A nanobody against a Microviridae nonstructural protein, mutation by mutation

The target is a nonstructural protein from Microviridae sp., a member of a family of small single-stranded DNA viruses that infect bacteria; the sequence here may be one domain of it.

Target sequence: MGVHAPSSSIKGHNMTNQMYSIYDEIIQTYNLPFTAINDADAMRMFYNASLNEDTTLHKSPTDFTLYYVAEYNSDTGSYNNITPPKQIIKLTSLNQQNQINE

The binder is a nanobody of 119 residues, numbered sequentially along the chain rather than by an antibody scheme.

Starting binder sequence: QVQLQESGGGLVQAGGSLRLSCAASGTITGNYVDGWYRQAPGKQREWVAGITTRGSTKYADFVKGRFTISRDNAKNTVFLQMNSLKPEDTAVYYCNRRHPLRVMEPSPWGKGTQVTVSS

The predicted pose of the binder on its target:
């Protein structure tokens, strides 16, 4: 059984998972959150989901914006809310950055 | 799982009216937002109106006052009453059932119905 000495100074390690949500601008509702390593990872997941032609993300990208909503601490099982949620990127802006045309 | 089918499109003169229907098949549980979108050739699909299973409605600014969305839960059908139609309303109209919490999952879309408004 390993003993881990908690330290905020452990470099290169993050003991929390960042939690993101896709905000639906039309119905003004946050979707179920998902975890990612960081903003870039969350943006990649958001973009990849939008490539699925069977989703509303693909069919109407103007409806959606990615937000950072909470941290989950795997050491304690607790959440720390980001209040207010931090806007990361609109889907249309993310599509422009990736230069993908239909 | 759920299939959607639009009907009621057609050719109409400016100032006229049409009523679109979106019939859903299959057994449905839970809360959804049903909506109408439209897409003109060469343009992005744009949201027109939405209605929750509990009957709450919202409209895009460009159609406010002219269109009314409604639902008949017994028939599992959503309607879009379009009045005072303009040539710029010409498009293929699609209905969609959106899961408010699960947007990354595939969601049902209809095949669309053409609305053509002539001047």
């Amino acid at each position: 059984m390993g003993v881990h000495a908690p330290s905020s100074s452990i470099k290169g390690h993050n003991m929390t998972n960042q939690m993101y949500s896709i905000y639906d601008e039309i119905i003004q509702t946050y979707n179920l959150p998902f975890t990612a390593i960081n903003d870039a990872d969350a943006m990649r997941m958001f973009y990849n989901a939008s490539l699925n032609e069977d989703t509303t993300l693909h069919k109407s990208p103007t409806d959606f914006t990615l937000y950072y909503v909470a941290e989950y601490n795997s050491d304690t099982g607790s959440y720390n809310n980001i209040t207010p949620p931090k806007q990361i990127i609109k889907l249309t802006s993310l599509n422009q950055q990736n230069q993908i045309n239909e | 799982q759920v299939q959607l089918q639009e009907s009621g499109g057609g050719l109409v003169q400016a100032g006229g009216s049409l009523r679109l229907s979106c019939a859903a098949s299959g057994t449905i549980t839970g809360n959804y937002v049903d909506g109408w979108y439209r897409q003109a050739p060469g343009k992005q699909r744009e949201w027109v109106a939405g209605i929750t299973t509990r009957g709450s409605t919202k409209y895009a600014d460009f159609v406010k006052g002219r269109f009314t969305i409604s639902r008949d839960n017994a028939k599992n059908t959503v309607f879009l009453q379009m009045n005072s139609l303009k040539p710029e309303d010409t498009a293929v109209y699609y209905c969609n059932r959106r899961h408010p919490l699960r947007v990354m999952e595939p969601s049902p879309w209809g095949k669309g119905t053409q609305v053509t408004v002539s001047s």

The structures and the binding outcomes below are all computed, and nothing has been measured in a laboratory.

The site on the target mixes greasy and polar surface. Ile22, Phe34, Ala49, Leu57 and Phe64 offer nonpolar contacts, Asp24, Asp54 and Asp63 carry negative charge, and the stretch from Ile26 to Leu32 exposes both side chains and backbone. In the starting model, most of the nanobody's contacts come from its third binding loop, CDR3. There, Val103 and Met104 rest against the nonpolar patch, Arg98 forms salt bridges with the target's Asp24 and Asp63, and Leu101 and Arg102 lie along Asn31 and Leu32. Pro106 and Ser107 meet Asp54. Outside CDR3, Val33 touches Ile27, Trp47 touches Ile26, Lys58 hydrogen-bonds to the backbone of Ile26, and Trp109 covers Thr56 and Lys59. Each variant below is compared with the working design, meaning the best one so far.

Variant L101T + S107N, scored against the target: a predicted gain in affinity. Both positions are in CDR3. Leu101 packs against the target's Leu32 and pairs with it backbone to backbone; Thr101 keeps the pairing but packs against Asn31 instead. Ser107 hydrogen-bonds to Thr56, and Asn107 does so too while adding a bond to that residue's backbone. Asn's larger polar side chain may help, but the two mutations arrive together, so neither can claim the gain. Arg98 gives up its salt bridge with Asp63 here and keeps the one with Asp24. Both mutations enter the working design.

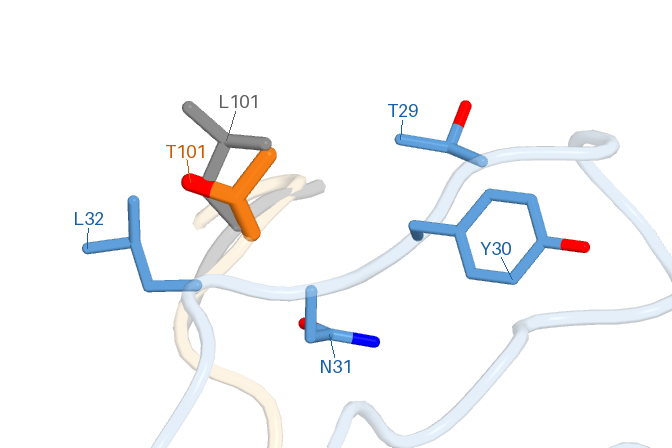
Close-up of L101T, with the old side chain in gray, the new one in orange and the target's Thr29, Tyr30, Asn31 and Leu32 in blue. Here and below, any dashes link polar atoms that lie close in one sampled model; some don't hold up in repeat predictions, and the text doesn't count them.

P100I + P106R probably impairs binding, and the predicted loss is large. In the working design, Pro100 makes only slight contact with the target's Ile27, Thr29 and Asn31, while Pro106, further along CDR3, packs against Asp54. With both mutations in place, the model no longer settles on a reliable arrangement of the two proteins, so it offers no new contacts to interpret. The pair does not show which mutation is responsible. The working design stays as it is.

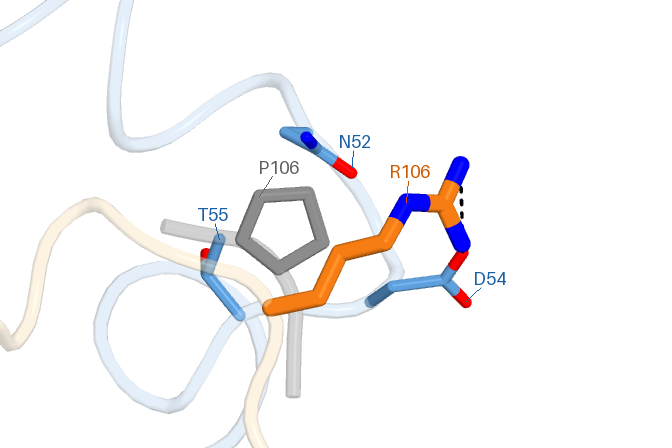
Close-up of P106R, with the target's Asn52, Asp54 and Thr55.

The entry for R102E lists its predicted effect on binding as strongly unfavorable. Arg102, in CDR3, packs against the target's Leu32, and its backbone hydrogen-bonds to Asn31. Glu102 retains only a faint touch on Asn31. Its neighbor Thr101 also loses its backbone pairing with Leu32, although it now packs there, and Arg98 regains a salt bridge with Asp63. The losses along Asn31 and Leu32 probably outweigh that extra bridge. The mutation is dropped.

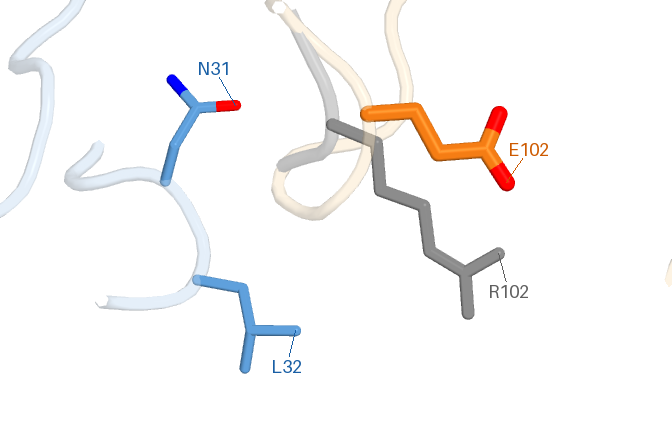
Close-up of R102E, with the target's Asn31 and Leu32.

Variant V103I, scored against the target: a predicted gain in affinity. Val103 sits in CDR3 against the target's Ile22, Asn31, Leu57 and Phe64, and its backbone hydrogen-bonds to Asn31. Ile103 keeps every one of these contacts and adds packing on Thr56. Isoleucine is valine with one more carbon, so the likely benefit is a little more nonpolar contact in a mostly nonpolar spot. Ile103 joins the working design.

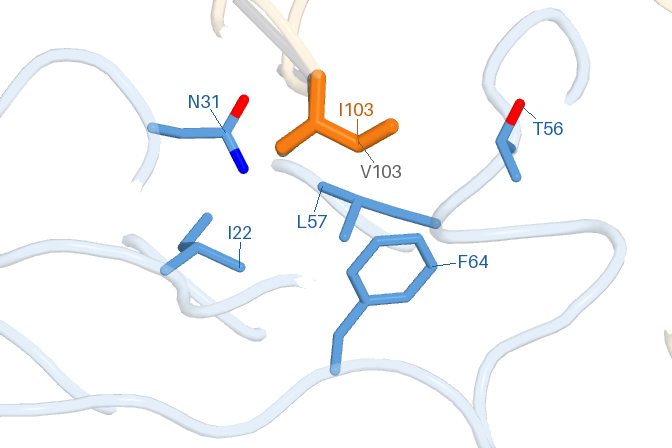
Close-up of V103I, with the target's Ile22, Asn31, Thr56, Leu57 and Phe64.

I103L probably impairs binding, with a large predicted loss. Ile103 touches the target's Ile22, Asn31, Thr56, Leu57 and Phe64. Leucine has the same number of atoms and is just as greasy, yet the model finds no dependable placement for this variant. What differs is shape: isoleucine branches right beside the backbone, leucine one carbon further out. The spot may therefore be sensitive to shape as well as to greasiness. Ile103 stays.

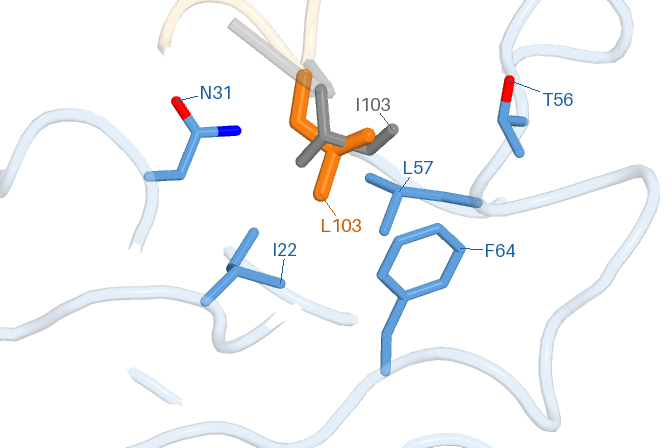
Close-up of I103L, with the target's Ile22, Asn31, Thr56, Leu57 and Phe64.

The entry for P100I lists its predicted effect on binding as favorable. Pro100, in CDR3, only grazes the target's Ile27, Thr29 and Asn31. Ile100 packs properly against Ile27, a contact between two nonpolar side chains that plausibly accounts for the gain. This also sheds light on the earlier pair, P100I + P106R: on its own, in a working design that now carries Ile103, P100I is not harmful. The mutation is carried forward.

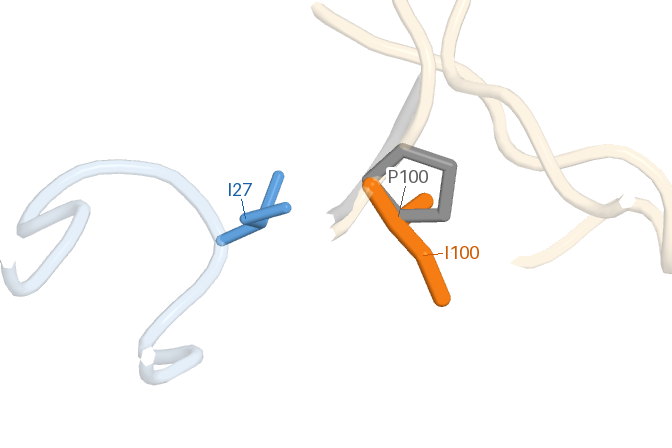
Close-up of P100I, with the target's Ile27.

Variant N96E + R102T, scored against the target: a large predicted loss in affinity. Asn96, at the start of CDR3, hydrogen-bonds to the target's Thr56; Arg102 packs on Leu32 and reaches Asn31 through its backbone. With both replaced, the predicted complex loses its definition, and the fate of those contacts cannot be read. Glu96 brings a negative charge and Thr102 removes a long, positive side chain, but the pair does not separate their effects. Both original residues remain.

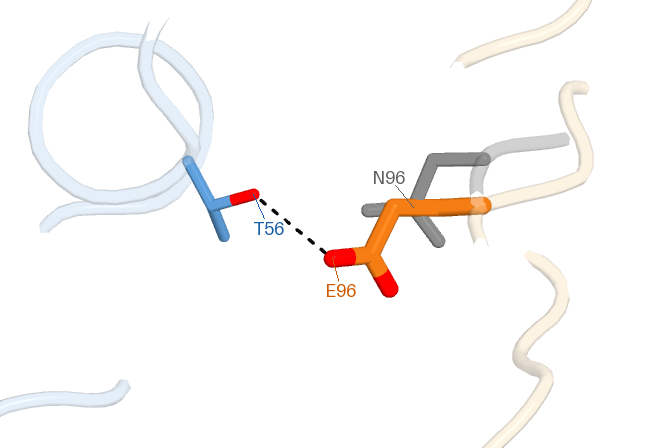
Close-up of N96E, with the target's Thr56.

I103Y probably impairs binding, again with a large predicted loss. Ile103 is the CDR3 residue set among the target's Ile22, Asn31, Thr56, Leu57 and Phe64. Tyrosine is aromatic, considerably bulkier, and carries a polar hydroxyl group. The model cannot place this variant with any confidence. A likely reading is that the space that accepts isoleucine has no room for a side chain this large. The working design keeps Ile103.

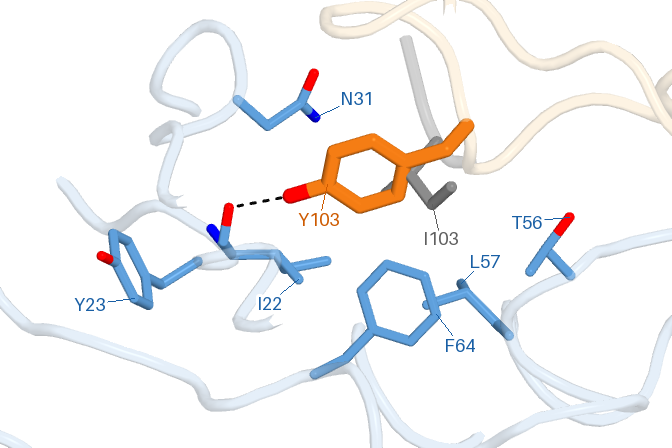
Close-up of I103Y, with the target's Ile22, Tyr23, Asn31, Thr56, Leu57 and Phe64.

The entry for T101S lists its predicted effect on binding as unfavorable. Thr101, in CDR3, packs on the target's Asn31 and pairs with Leu32 backbone to backbone. Ser101 keeps the pairing but loses the packing, as might be expected when a methyl group disappears. Lys58, in CDR2, also loses its hydrogen bond to the backbone of Ile26. The predicted loss is clear but smaller than those where the modelled complex falls apart. Thr101 stays.

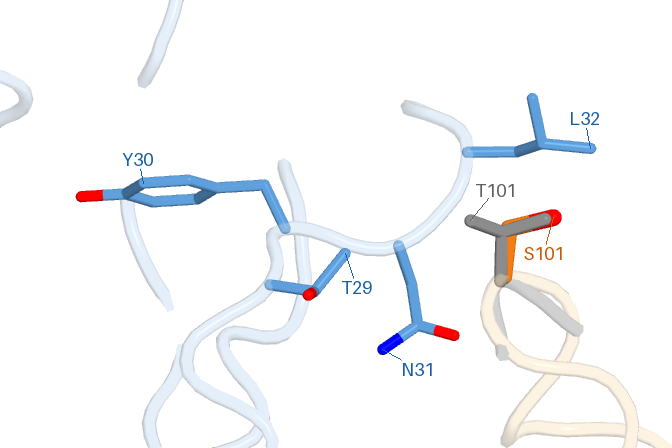
Close-up of T101S, with the target's Thr29, Tyr30, Asn31 and Leu32.

Variant R98H, scored against the target: a large predicted loss in affinity. Arg98, in CDR3, holds a salt bridge with the target's Asp24 and packs on Thr56. His98 makes only weak contact with Asp24, Ile27, Asn31 and Thr56. Framework and CDR2 contacts go as well: Tyr37 with Ser60, Arg45 with Lys59, and Lys58 with the backbone of Ile26. Histidine is shorter than arginine and mostly uncharged at neutral pH, so it is probably a poor substitute opposite an aspartate. Arg98 is retained.

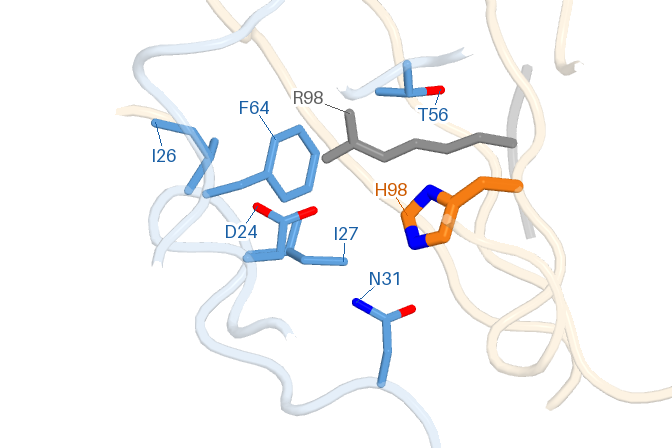
Close-up of R98H, with the target's Asp24, Ile26, Ile27, Asn31, Thr56 and Phe64.

R98F + P106R probably impairs binding, with a large predicted loss. Arg98 supplies the salt bridge to the target's Asp24, and Pro106 packs on Asp54. Phenylalanine has no charge to offer Asp24, while Arg106 adds a positive charge near Asp54. The model gives no trustworthy arrangement for the double variant, and the result cannot be divided between the two mutations. Neither is adopted.

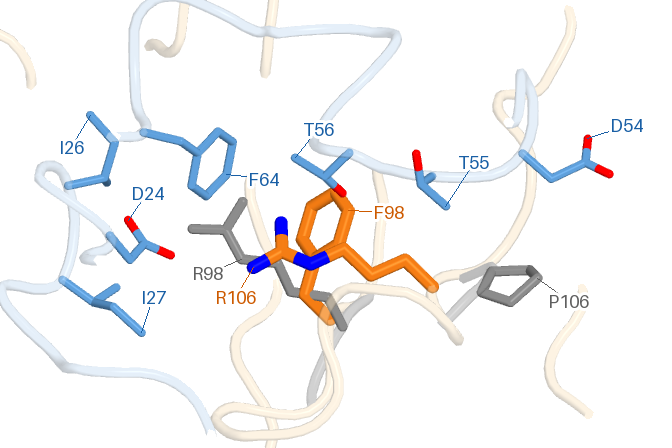
Close-up of P106R and R98F, the variant laid onto the earlier design's pose, with the target's Asp24, Ile26, Ile27, Asp54, Thr55, Thr56 and Phe64.

The entry for R98E + N107D lists its predicted effect on binding as strongly unfavorable. Arg98 bridges to the target's Asp24, and Asn107 hydrogen-bonds to Thr56 and pairs with Asp54 through the backbone. Both mutations introduce negative charge close to target aspartates, so repulsion is a reasonable suspect. The model has no confident interface to confirm it, and the share of each mutation is unknown. The working design is unchanged.

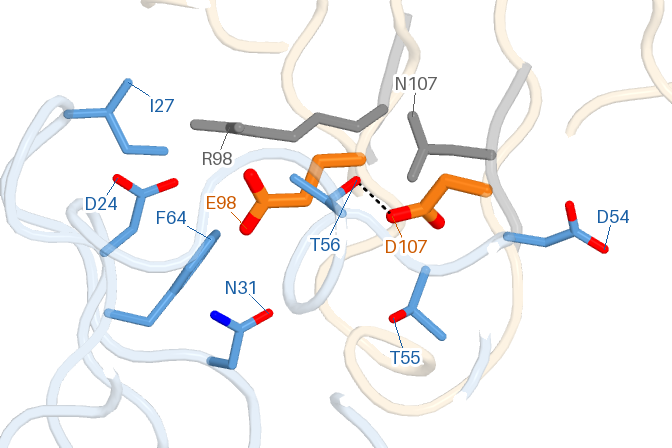
Close-up of R98E and N107D, with the target's Asp24, Ile27, Asn31, Asp54, Thr55, Thr56 and Phe64.

Variant P106R, scored against the target: a large predicted loss in affinity. Here the CDR3 mutation stands alone. Pro106 packs on the target's Asp54, and placing a positive charge beside that aspartate looks attractive on paper. The modelled interface nevertheless loses its coherence. Arginine is much larger and more flexible than proline, so the compact side chain may matter more than the opposite charge. This mutation is therefore enough to cause a large loss by itself in the current background. Pro106 stays.

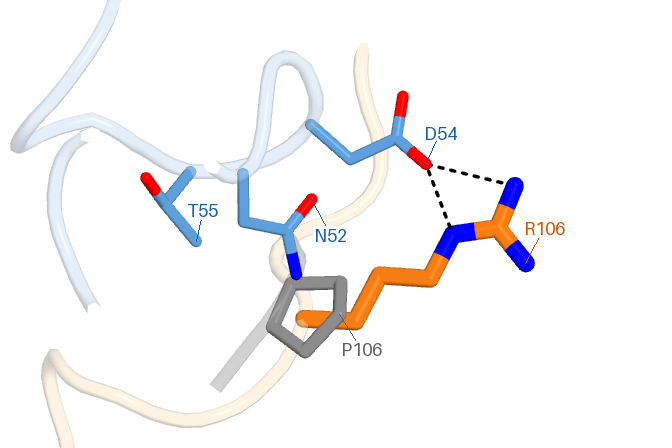
Close-up of P106R, with the target's Asn52, Asp54 and Thr55.

T101R probably impairs binding, and the predicted loss is large. Thr101 packs against the target's Asn31 and pairs with Leu32 through the backbone. Arginine puts a long, charged side chain where a small one sits, and the model no longer finds a convincing fit. Size, charge or both could be at fault. The working design keeps Thr101.

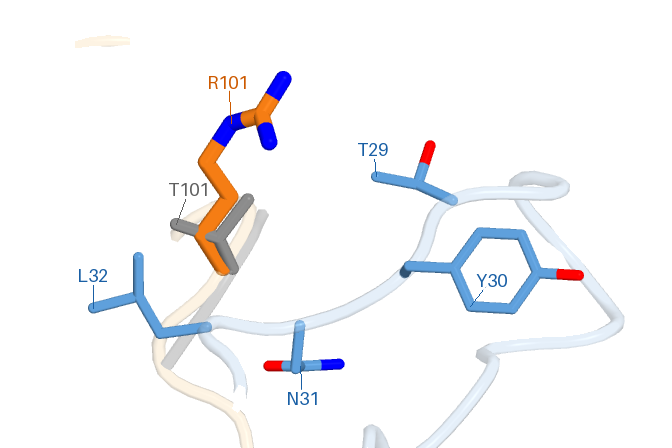
Close-up of T101R, with the target's Thr29, Tyr30, Asn31 and Leu32.

The entry for I103L lists its predicted effect on binding as strongly unfavorable. This mutation is a repeat, now tested with Ile100 present in CDR3. The contacts at stake are still those of Ile103 with the target's Ile22, Asn31, Thr56, Leu57 and Phe64, and the variant again lacks a reliable modelled interface. The added Ile100 does not rescue leucine, which fits the idea that side-chain shape matters here. Ile103 remains.

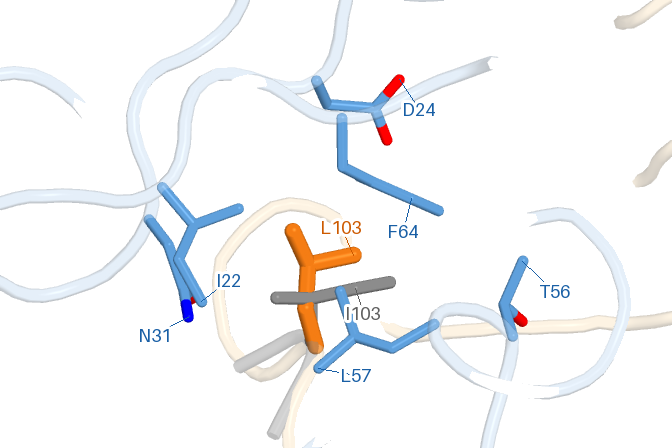
Close-up of I103L, with the target's Ile22, Asp24, Asn31, Thr56, Leu57 and Phe64.

Variant R98N, scored against the target: a large predicted loss in affinity. Arg98 has its salt bridge with the target's Asp24 and its packing on Thr56. Asparagine is polar but short and uncharged, so it cannot form that salt bridge. The prediction leaves the complex poorly defined, and losing the charge is the likeliest cause. Arg98 stays in place.

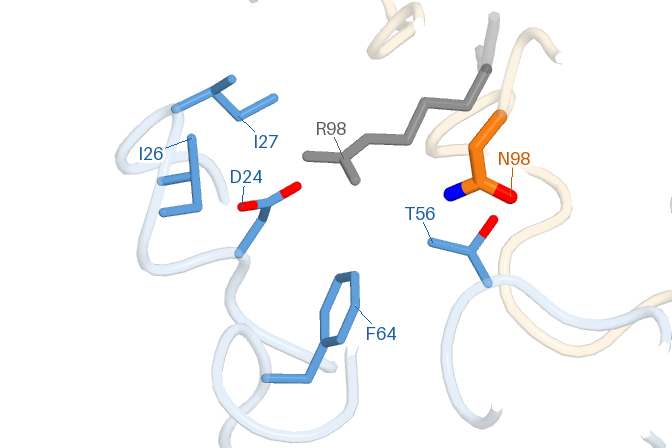
Close-up of R98N, with the target's Asp24, Ile26, Ile27, Thr56 and Phe64.

T101N + R102Y probably impairs binding, with a large predicted loss. These neighbors in CDR3 both work along the same part of the target: Thr101 on Asn31 and Leu32, Arg102 on Leu32 with a backbone hydrogen bond to Asn31. Replacing both leaves no interface the model can stand behind. Asn101 is more polar than threonine, and Tyr102 trades a charge for an aromatic ring, but the separate effects stay unresolved. Both mutations are set aside.

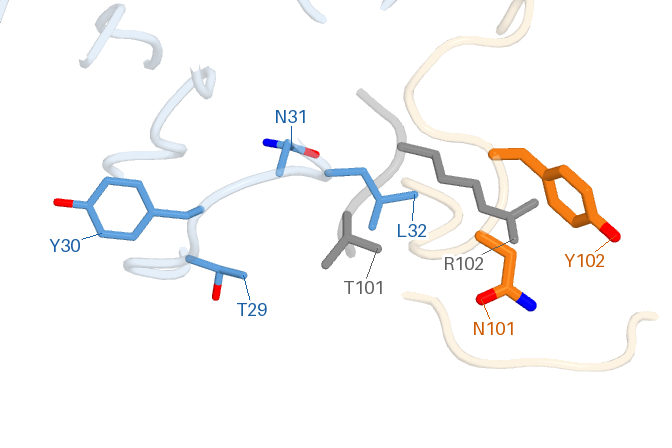
Close-up of T101N and R102Y, the variant laid onto the earlier design's pose, with the target's Thr29, Tyr30, Asn31 and Leu32.

The entry for N96H lists its predicted effect on binding as strongly unfavorable. His96 keeps the hydrogen bond to the target's Thr56 and even packs on it. Arg98 gains a salt bridge with Asp63, and the backbone of Ile100 gains a hydrogen bond to Asn31. Against this, Asn107 loses its bond to the backbone of Thr56, and Trp109 no longer packs there. The bulkier histidine may disturb its neighbors around Thr56, but these contacts do not fully explain so large a loss. Asn96 is kept.

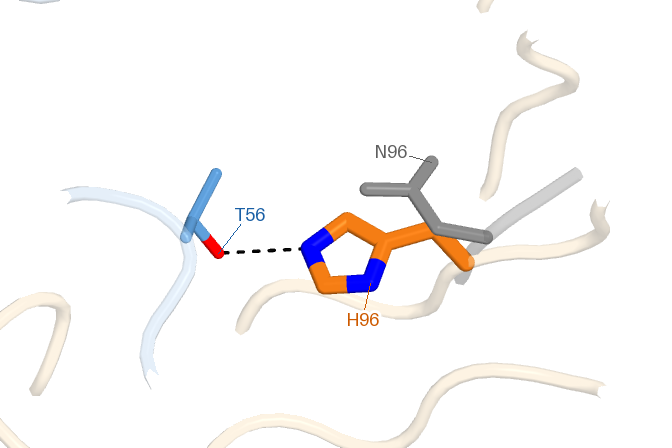
Close-up of N96H, with the target's Thr56.

The overall best is the working design carrying P100I, L101T, V103I and S107N. It is predicted to bind far better than the starting nanobody, though the model's confidence in its interface is only moderate.

Final binder sequence: QVQLQESGGGLVQAGGSLRLSCAASGTITGNYVDGWYRQAPGKQREWVAGITTRGSTKYADFVKGRFTISRDNAKNTVFLQMNSLKPEDTAVYYCNRRHITRIMEPNPWGKGTQVTVSS

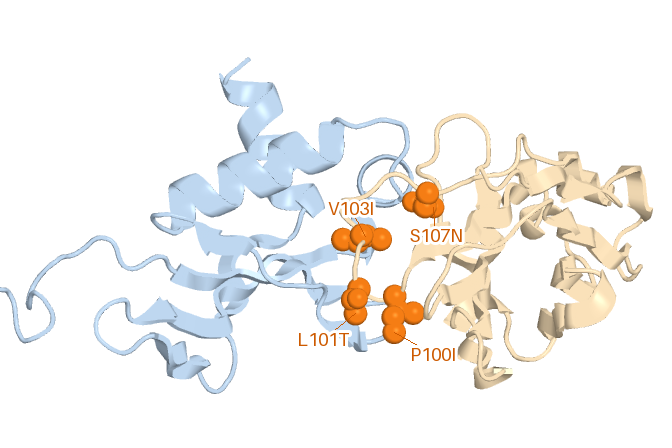
The whole final complex, with the target in pale blue, the binder in pale orange and the side chains that differ from the start as orange spheres.

What does this target want from a binder? The predictions favor a CDR3 that fills the nonpolar patch precisely. Position 103 wants a medium-sized side chain branched beside the backbone: isoleucine is preferred to valine, while leucine and tyrosine fare badly. Position 100 gains from a nonpolar side chain that can reach the target's Ile27. Position 98 favors arginine opposite Asp24; histidine and asparagine each fail alone, and phenylalanine and glutamate fail in pairs.

Along Asn31 and Leu32, position 101 suits threonine, with serine weaker and arginine far worse. Position 102 favors arginine: glutamate fails alone, while threonine and tyrosine fail only alongside other mutations. Near Asp54, position 106 favors compact proline over arginine, a reminder that an opposite charge is no guarantee of a better fit. Asparagine at 107 makes useful-looking bonds to Thr56, but its own contribution is never isolated. At 96, asparagine is favored over histidine, and the case against glutamate is less certain because it is tested only in a pair.

Met104, Val33, Trp47, Lys58 and Trp109 also make contacts in the final model, but they are never mutated, so their importance is untested. The predictions advise against giving up the positive charge at 98, changing the side-chain shape at 103, or putting a long, charged side chain at 101 or 106.